Mutating a minibinder against DNA phosphorothioation-associated protein 4

The binder covered a mostly helical surface of DNA phosphorothioation-associated protein 4 from Pseudomonadota, where aromatic and aliphatic side chains lay among charged and polar ones. It was a 67-residue minibinder that met this surface chiefly through its first and third helices. All structures and binding effects described here, however reasonable they look, were computed and not measured.

Target sequence: MINIDDNEWRNIPIRRERKFESLVEKFCTDKYNSRIFRFNKDLMLFAAMVGFSEGKSKPVSANGIQIVLGTYASDQKDGYIYLLALLDKKDITSLKNENLSEAVKSFEGYCNAGLEIIQNWIDENPGDPEGVDTIMNKVFERIQLNEIDNQKSGDYSGLDPEF

Starting binder: MADAIQNAFLGYPIKELAEWKDDSSDPEDKALLKELKRLARNFDPSDAGDFFEFIKKFREAIQAFRR

In silico complex, binder last:
């Protein structure tokens, strides 16, 4: 017997374009000595955050590679999907089960735009064929930008003559 | 290692949630959004463990709402 109603949302597909399989092979497997992420879903979570931070979203074709939402939920990382969907839709009801199939498209969009951005990072740095240093440099840049934003908020007093 | 890389970009969406100006009129929606924003405001980006705890609590609140 099947308990379909309580778990149907777990079968909602989360898709990425097939053309990014080379990034999965590079960063999510041991094939190229460049593994960063344990699983494909971890790369997709990172890519979605990159796309969101750049304000970029790109729709996914119907024949994209699928990882079901239940896979993200198994280690409680589906929360990242809900966070981005909520911020994109600006409507809490978008996360109700009946609307969730549409809500995950927000995450897919950011993920696929982010994968393209990551691919461009790699392509723009051919001196790093493994890509690990390229990724880490972008992470450090983001951390540094976050610190600059905090400094501007915390250091500024409206008038700062010491500088 | 992988979590630290993901976390570098997570602070921005959490900050955006904390700053979200809610104009919902539904009391249940307002109560949930108030709780989610409280989680985001209490989030400490200098604590690596706090990212996962935020996501965990955030998802739990939403799952309760979805029913």

The first round introduced F9H/R59I. Binder Phe9 lay in a hydrophobic patch around target Phe46, Met49 and Val50, while binder Arg59 formed a salt bridge with target Asp78. Predicted affinity was essentially unchanged. His9 kept the same neighbours and Ile59 gave up the salt bridge, suggesting that a flat ring sufficed at 9 and that the charge pair was dispensable.

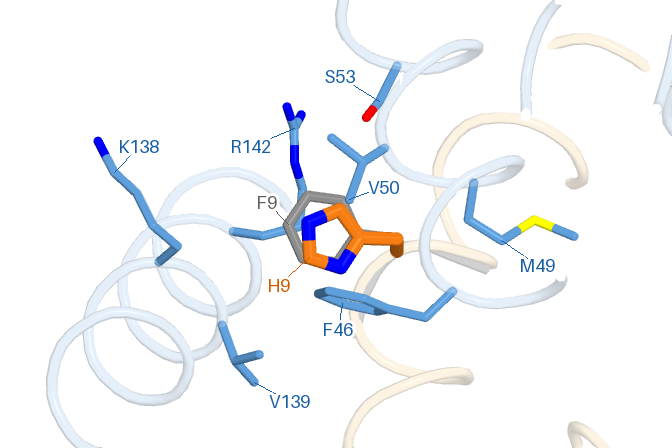
F9H near target Phe46, Met49 and Val50, with the old side chain gray, the new one orange and target residues blue. Here and below, any dashes link polar atoms that lie close in one sampled model; some don't hold up in repeat predictions, and the text doesn't count them.

Round two combined R59F/R66L. Besides the Arg59 salt bridge, this concerned binder Arg66, which hydrogen-bonded to target Tyr82 and Asn97 and reached Trp9 and Leu100. The variant was predicted to bind far more weakly. Phe59 rested against Asp78 and Tyr82, while Leu66 touched only Leu95 and Lys96. Since Arg59 had already proved replaceable, the lost hydrogen bonds at 66 were the likelier cause.

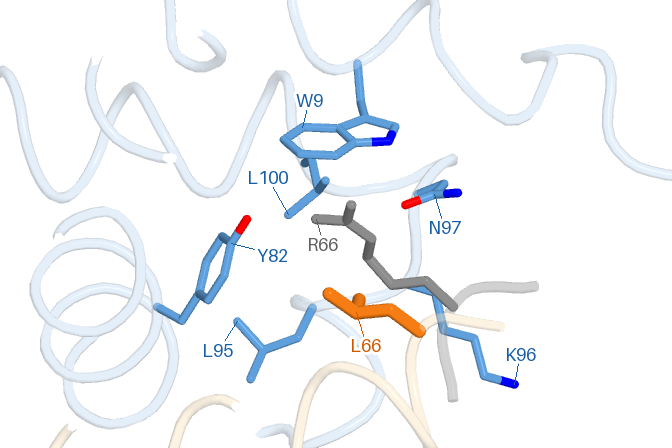
R66L beside target Tyr82, Leu95, Lys96 and Asn97.

Next came P13Q/R59Y, replacing a proline set against target Phe52, Leu83 and Leu84, along with the arginine paired with Asp78. The predicted affinity held steady. Gln13 retained only Phe52, but Tyr59 hydrogen-bonded to Asp78, so a neutral donor could apparently stand in for the charge.

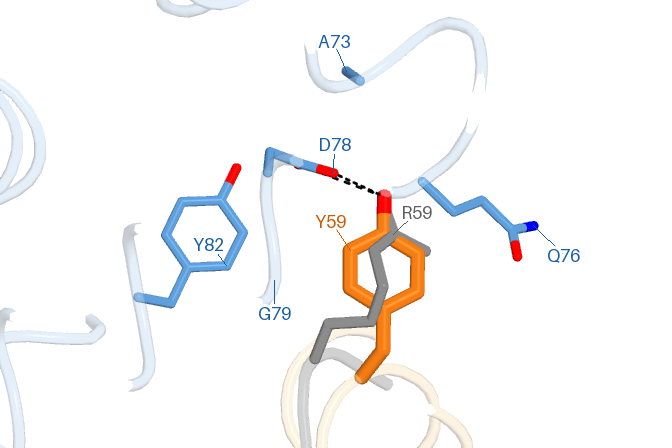
R59Y among target Gln76, Asp78, Gly79 and Tyr82.

In Y12W/F52Y, binder Tyr12 had contacted target Phe52 and Ser53, whereas the binder's own Phe52 only grazed Asp75 and Gln76. No real change in binding was predicted. Trp12 kept just Ser53 and Tyr52 made no lasting contact, so the extra bulk seemed to find little use.

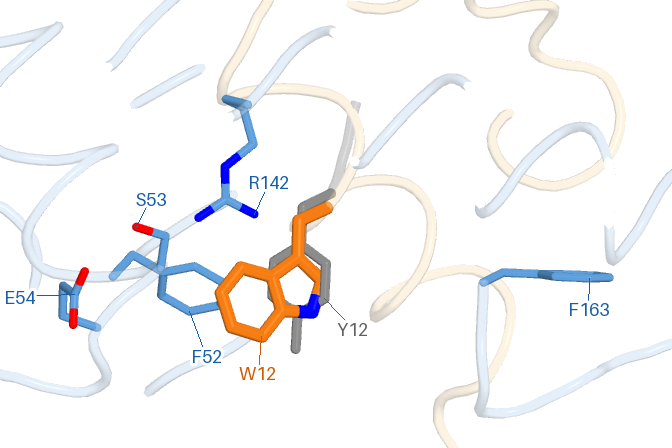
Y12W near target Phe52, Ser53 and Arg142.

R59E/R66E reversed the charges of the arginines that engaged target Asp78 and Asn97. Predicted affinity was lower. Glu59 sat close to the like-charged Asp78, and Glu66 lost steady contact with the target. Repulsion and lost hydrogen bonds could both have contributed.

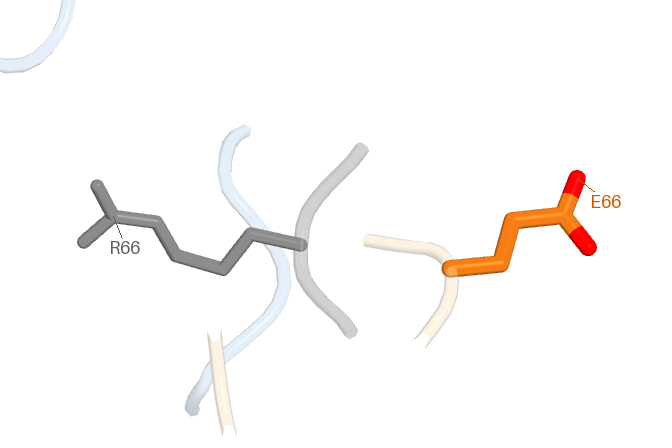
R66E, with the old binder laid onto the new pose and no target residue close enough to draw.

Round six brought E16K/I55M. Binder Glu16 touched target Phe52 and Leu87 and formed a salt bridge with Lys90, while Ile55 lay over Gly79 and Tyr80. This design was predicted to bind more tightly and became the current lead. Lys16 kept the nonpolar contacts without the salt bridge, and Met55 kept the same partners. Flexible methionine may have fitted the shallow surface at Gly79 better, but neither mutation was tested alone.

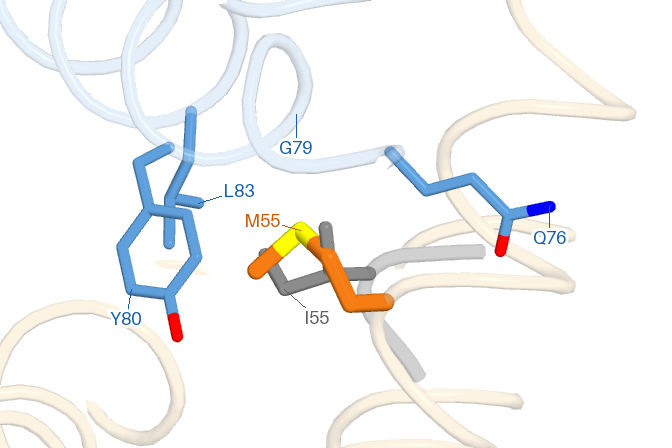
I55M beside target Gly79 and Tyr80.

K15M/R59H altered a lysine that only brushed target Asp149, together with the arginine bridging to Asp78. Predicted binding matched that of the current lead. Met15 settled against Asp149 and His59 hydrogen-bonded to Asp78, again suggesting that a salt bridge was optional there.

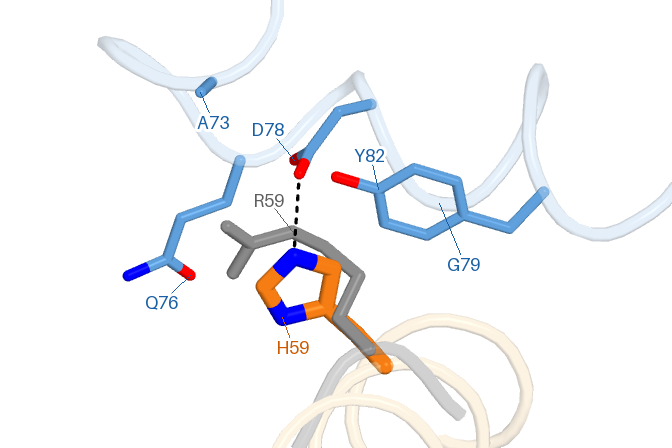
R59H near target Asp78 and Tyr82.

The eighth round, P13I/F58Q, changed the proline beside target Phe52 and Leu83 and a phenylalanine lying against Gly79, Tyr82 and Leu83. Predicted affinity was much lower. The binder shifted, with Ile13 additionally reaching Met49 and Gln58 making no steady contact. Loss of the aromatic ring from this nonpolar surface was a plausible cause, although crowding by the branched Ile13 could not be excluded.

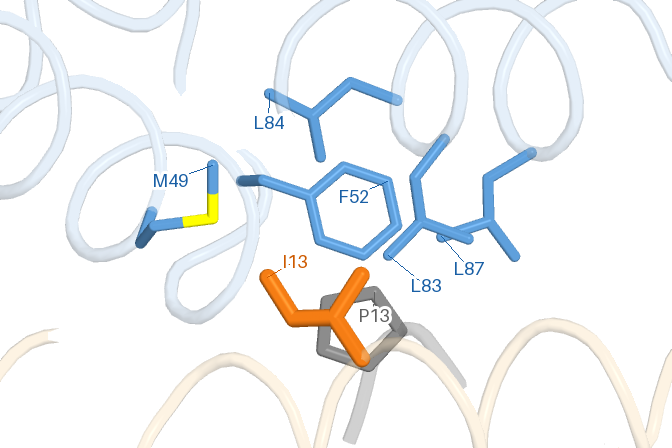
P13I among target Met49, Phe52, Leu83 and Leu84.

Y12E/F65W followed. Binder Tyr12 touched target Phe52, Ser53 and Arg142, and Phe65 lay along Ile92, Thr93 and Lys96. Tighter binding was predicted, and both mutations entered the current lead. Glu12 formed a salt bridge with Arg142 and a hydrogen bond with Ser53, while the larger ring of Trp65 extended to Leu95. Charge complementarity, added nonpolar burial or both could have accounted for the gain.

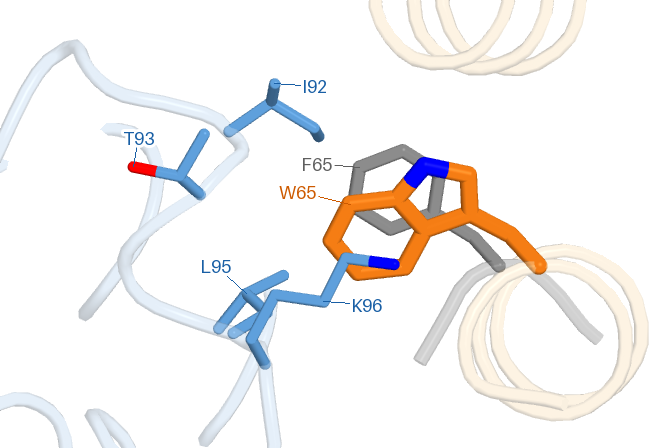
F65W against target Ile92, Thr93, Leu95 and Lys96.

Round ten made I5L/W20F. Binder Ile5 sat among target Phe37, Phe46, Met136 and Val139, and the loop residue Trp20 rested on Leu86 and Lys90. Predicted affinity was higher, making this the current lead. Both replacements kept their predecessors' partners, while binder Gln6 gained a hydrogen bond to target Tyr80 and lost others. A subtle improvement in shape was possible, but the contacts offered no clear explanation.

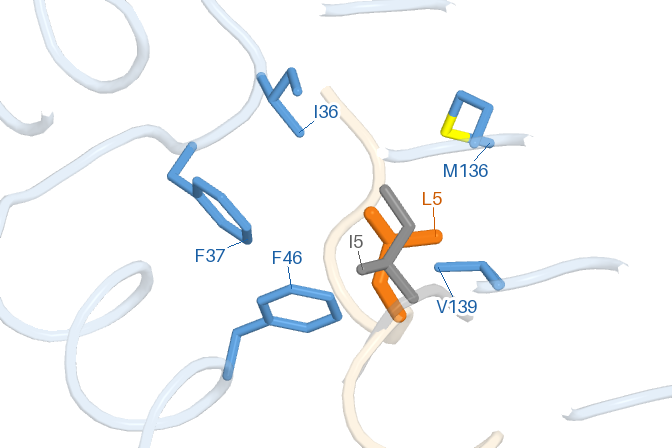
I5L among target Phe37, Phe46, Met136 and Val139.

K15R/R59Y replaced a lysine without a steady partner and an arginine now bonded to both target Asp78 and the Ala73 backbone. The pair was predicted to bind about as tightly as the current lead. Arg15 formed a salt bridge with Asp149 and Tyr59 hydrogen-bonded to Asp78. Exposed charge pairs often yield little because water competes for them, which may have applied here.

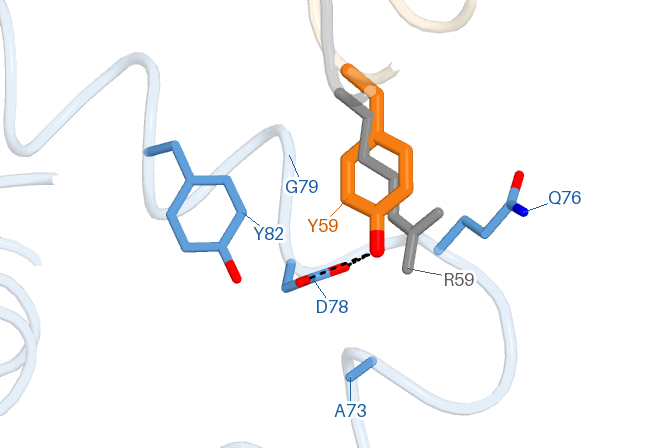
R59Y near target Ala73, Asp78 and Tyr82.

In A8P/D22Q, binder Ala8 touched target Arg142 and bonded through its backbone to Asn146, while Asp22 had no lasting contact. Predicted affinity stayed level. Pro8 preserved the backbone bond and added Ile143, and Gln22 hydrogen-bonded to Asp91 and the Ile92 backbone. These new bonds, made from a loop, perhaps only repaid the cost of ordering it.

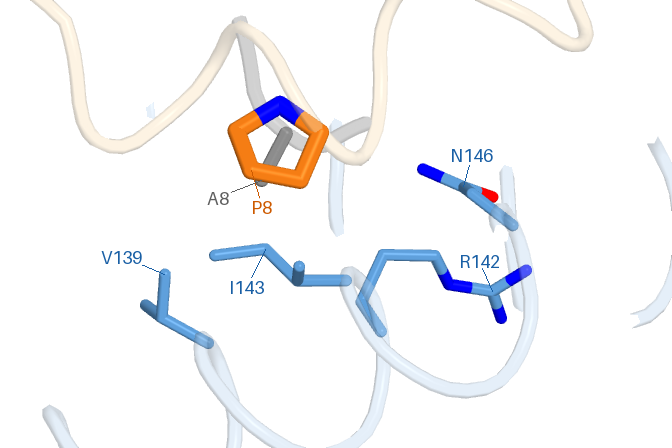
A8P beside target Arg142, Ile143 and Asn146.

L10V/P13A trimmed the binder residues facing target Met49 and Tyr80, and Phe52 and Leu83, respectively. The effect on predicted binding was negligible. Val10 and Ala13 kept those neighbours, suggesting that small side chains covered this stretch adequately.

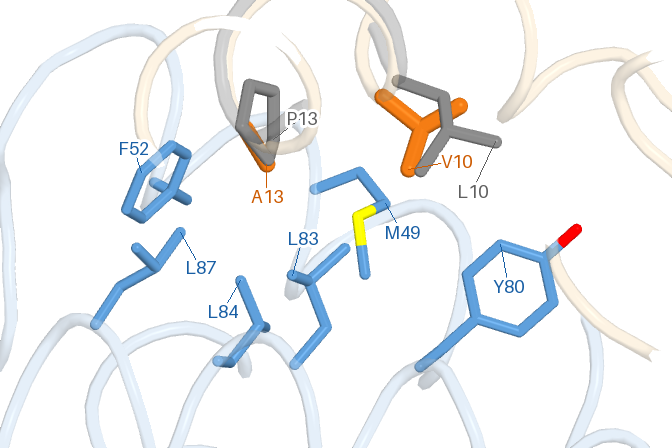
L10V and P13A near target Met49, Phe52, Tyr80 and Leu83.

Round fourteen paired D22Q/R59Y, revisiting the unengaged aspartate and the arginine at target Asp78. Predicted affinity was comparable to that of the current lead. Gln22 again bonded to Asp91 and Ile92, and Tyr59 to Asp78, so these reproducible hydrogen bonds appeared to offer no net advantage.

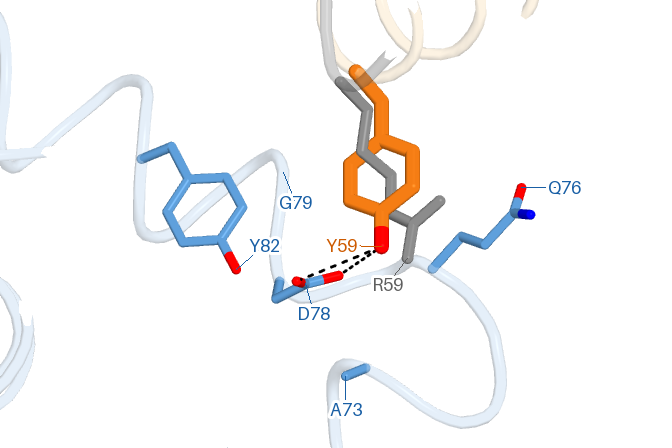
R59Y beside target Gln76, Asp78 and Tyr82.

For M1K/R66H, binder Met1 had only skimmed target Arg35 and Ile36, while Arg66 bonded to Tyr82 and Asn97. Binding was predicted to remain much the same. Lys1 found no steady partner, but His66 hydrogen-bonded to the Leu95 backbone. That alternative, which neither Leu66 nor Glu66 had shown, may have made up for the lost arginine.

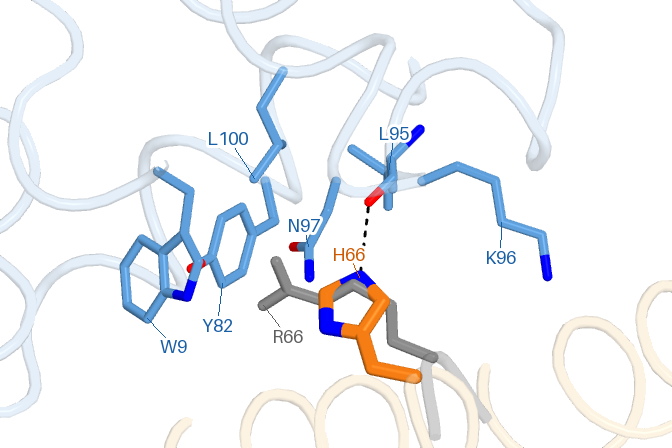
R66H near target Tyr82, Leu95 and Asn97.

D29E/I62L made conservative changes to an aspartate touching target Ile92 and an isoleucine against Tyr82 and Leu95. Predicted affinity hardly moved. Both kept their partners, as suited such similar chemistry, and binder Arg66 switched its hydrogen bonding to the Leu95 backbone.

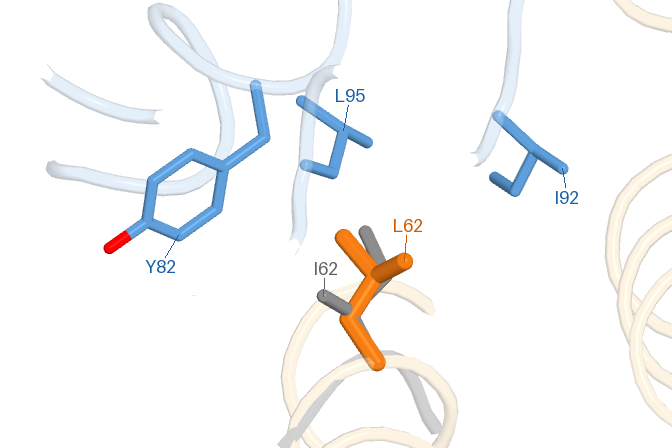
I62L beside target Tyr82, Ile92 and Leu95.

F20Q/I62L repeated that isoleucine mutation and replaced the ring lying on target Leu86 and Lys90. The variant was predicted to bind neither more tightly nor more weakly. Leu62 kept its contacts and Gln20 retained Leu86, implying that an aromatic residue was not essential at 20.

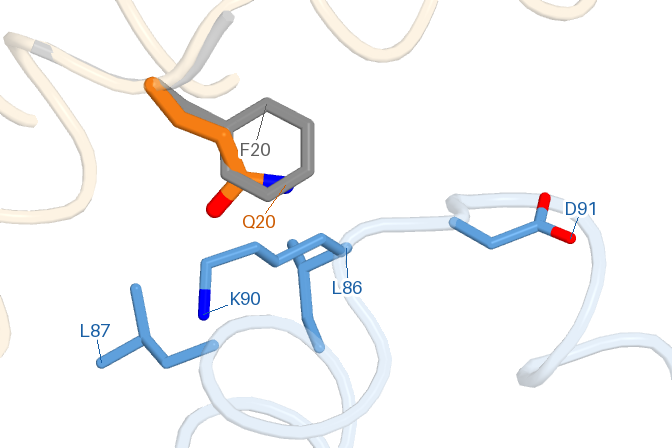
F20Q near target Leu86 and Lys90.

A8N/R66Q changed the alanine beside target Arg142 and the arginine bonded to Tyr82 and Asn97. Predicted affinity was again similar. Asn8 touched Val139 and Ile143 and kept the backbone bond to Asn146. Gln66, like histidine, bonded to the Leu95 backbone, supporting the idea that a donor mattered more there than positive charge.

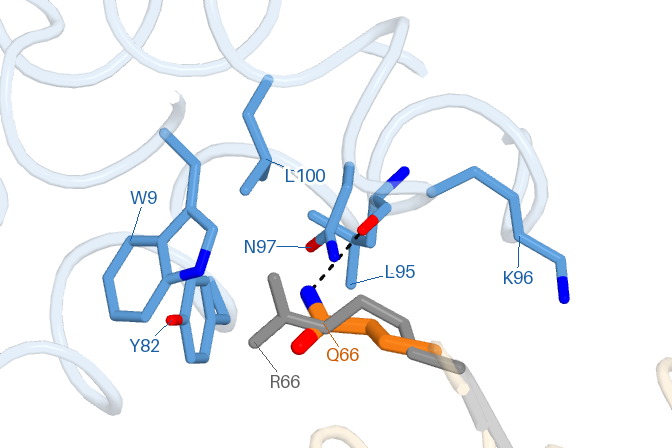
R66Q near target Tyr82, Leu95 and Asn97.

Round nineteen introduced M1Q/L10M, at the loosely engaged terminus and at the leucine against target Met49 and Tyr80. Predicted binding was effectively unaltered. Gln1 made no steady contact and Met10 additionally reached Leu83, suggesting that position 10 accepted nonpolar side chains of varied length.

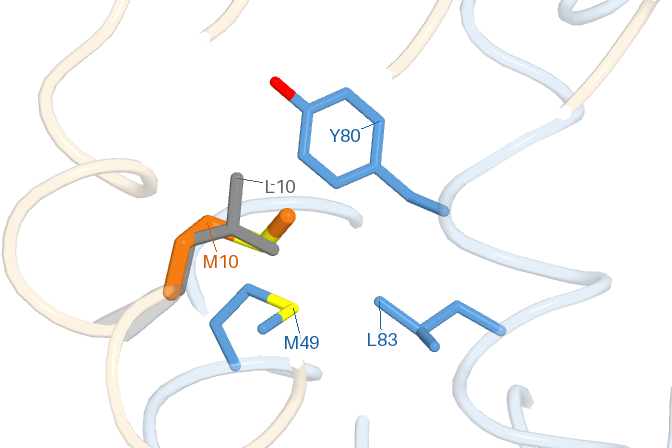
L10M among target Met49, Tyr80 and Leu83.

The best design overall came from round ten and carried I5L/Y12E/E16K/W20F/I55M/F65W. It was predicted to bind far more tightly than the starting binder, and its interface was modelled with confidence.

Final binder: MADALQNAFLGEPIKKLAEFKDDSSDPEDKALLKELKRLARNFDPSDAGDFFEFMKKFREAIQAWRR

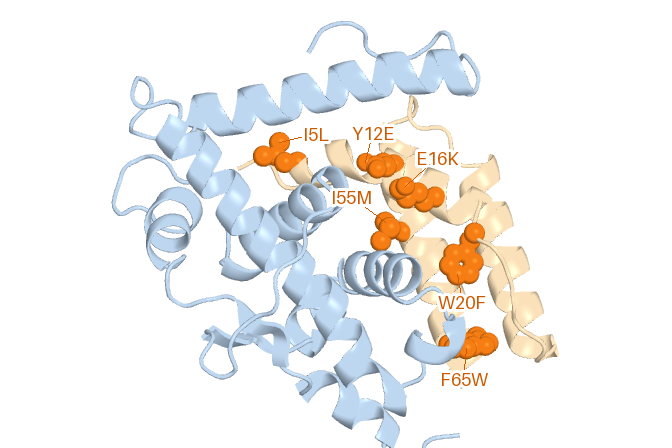
The final complex, with the target pale blue, the binder pale orange and side chains that differ from the start as orange spheres.

Taken together, the predictions favored a continuous nonpolar face with a few polar partners at its edges. On the binder's first helix, this meant an aliphatic residue at 5 and a ring at 9 against the patch around target Phe46, with modest nonpolar residues at 10 and 13. On the third helix, it meant Met55 over target Gly79 and Tyr80, an aromatic at 58 against Tyr82 and Leu83, a branched aliphatic at 62 and tryptophan at 65 beside Ile92 and Leu95. An acid at 12 facing target Arg142 and a hydrogen-bond donor at 66 completed the favored pattern, while binder positions 1, 8, 15, 20 and 22 were tolerant, as was 59 in most pairings. The combinations to avoid were acids at 59 and 66, nonpolar residues at both, and a polar residue at 58 alongside isoleucine at 13. Because mutations were always made in pairs, these individual preferences remained inferences.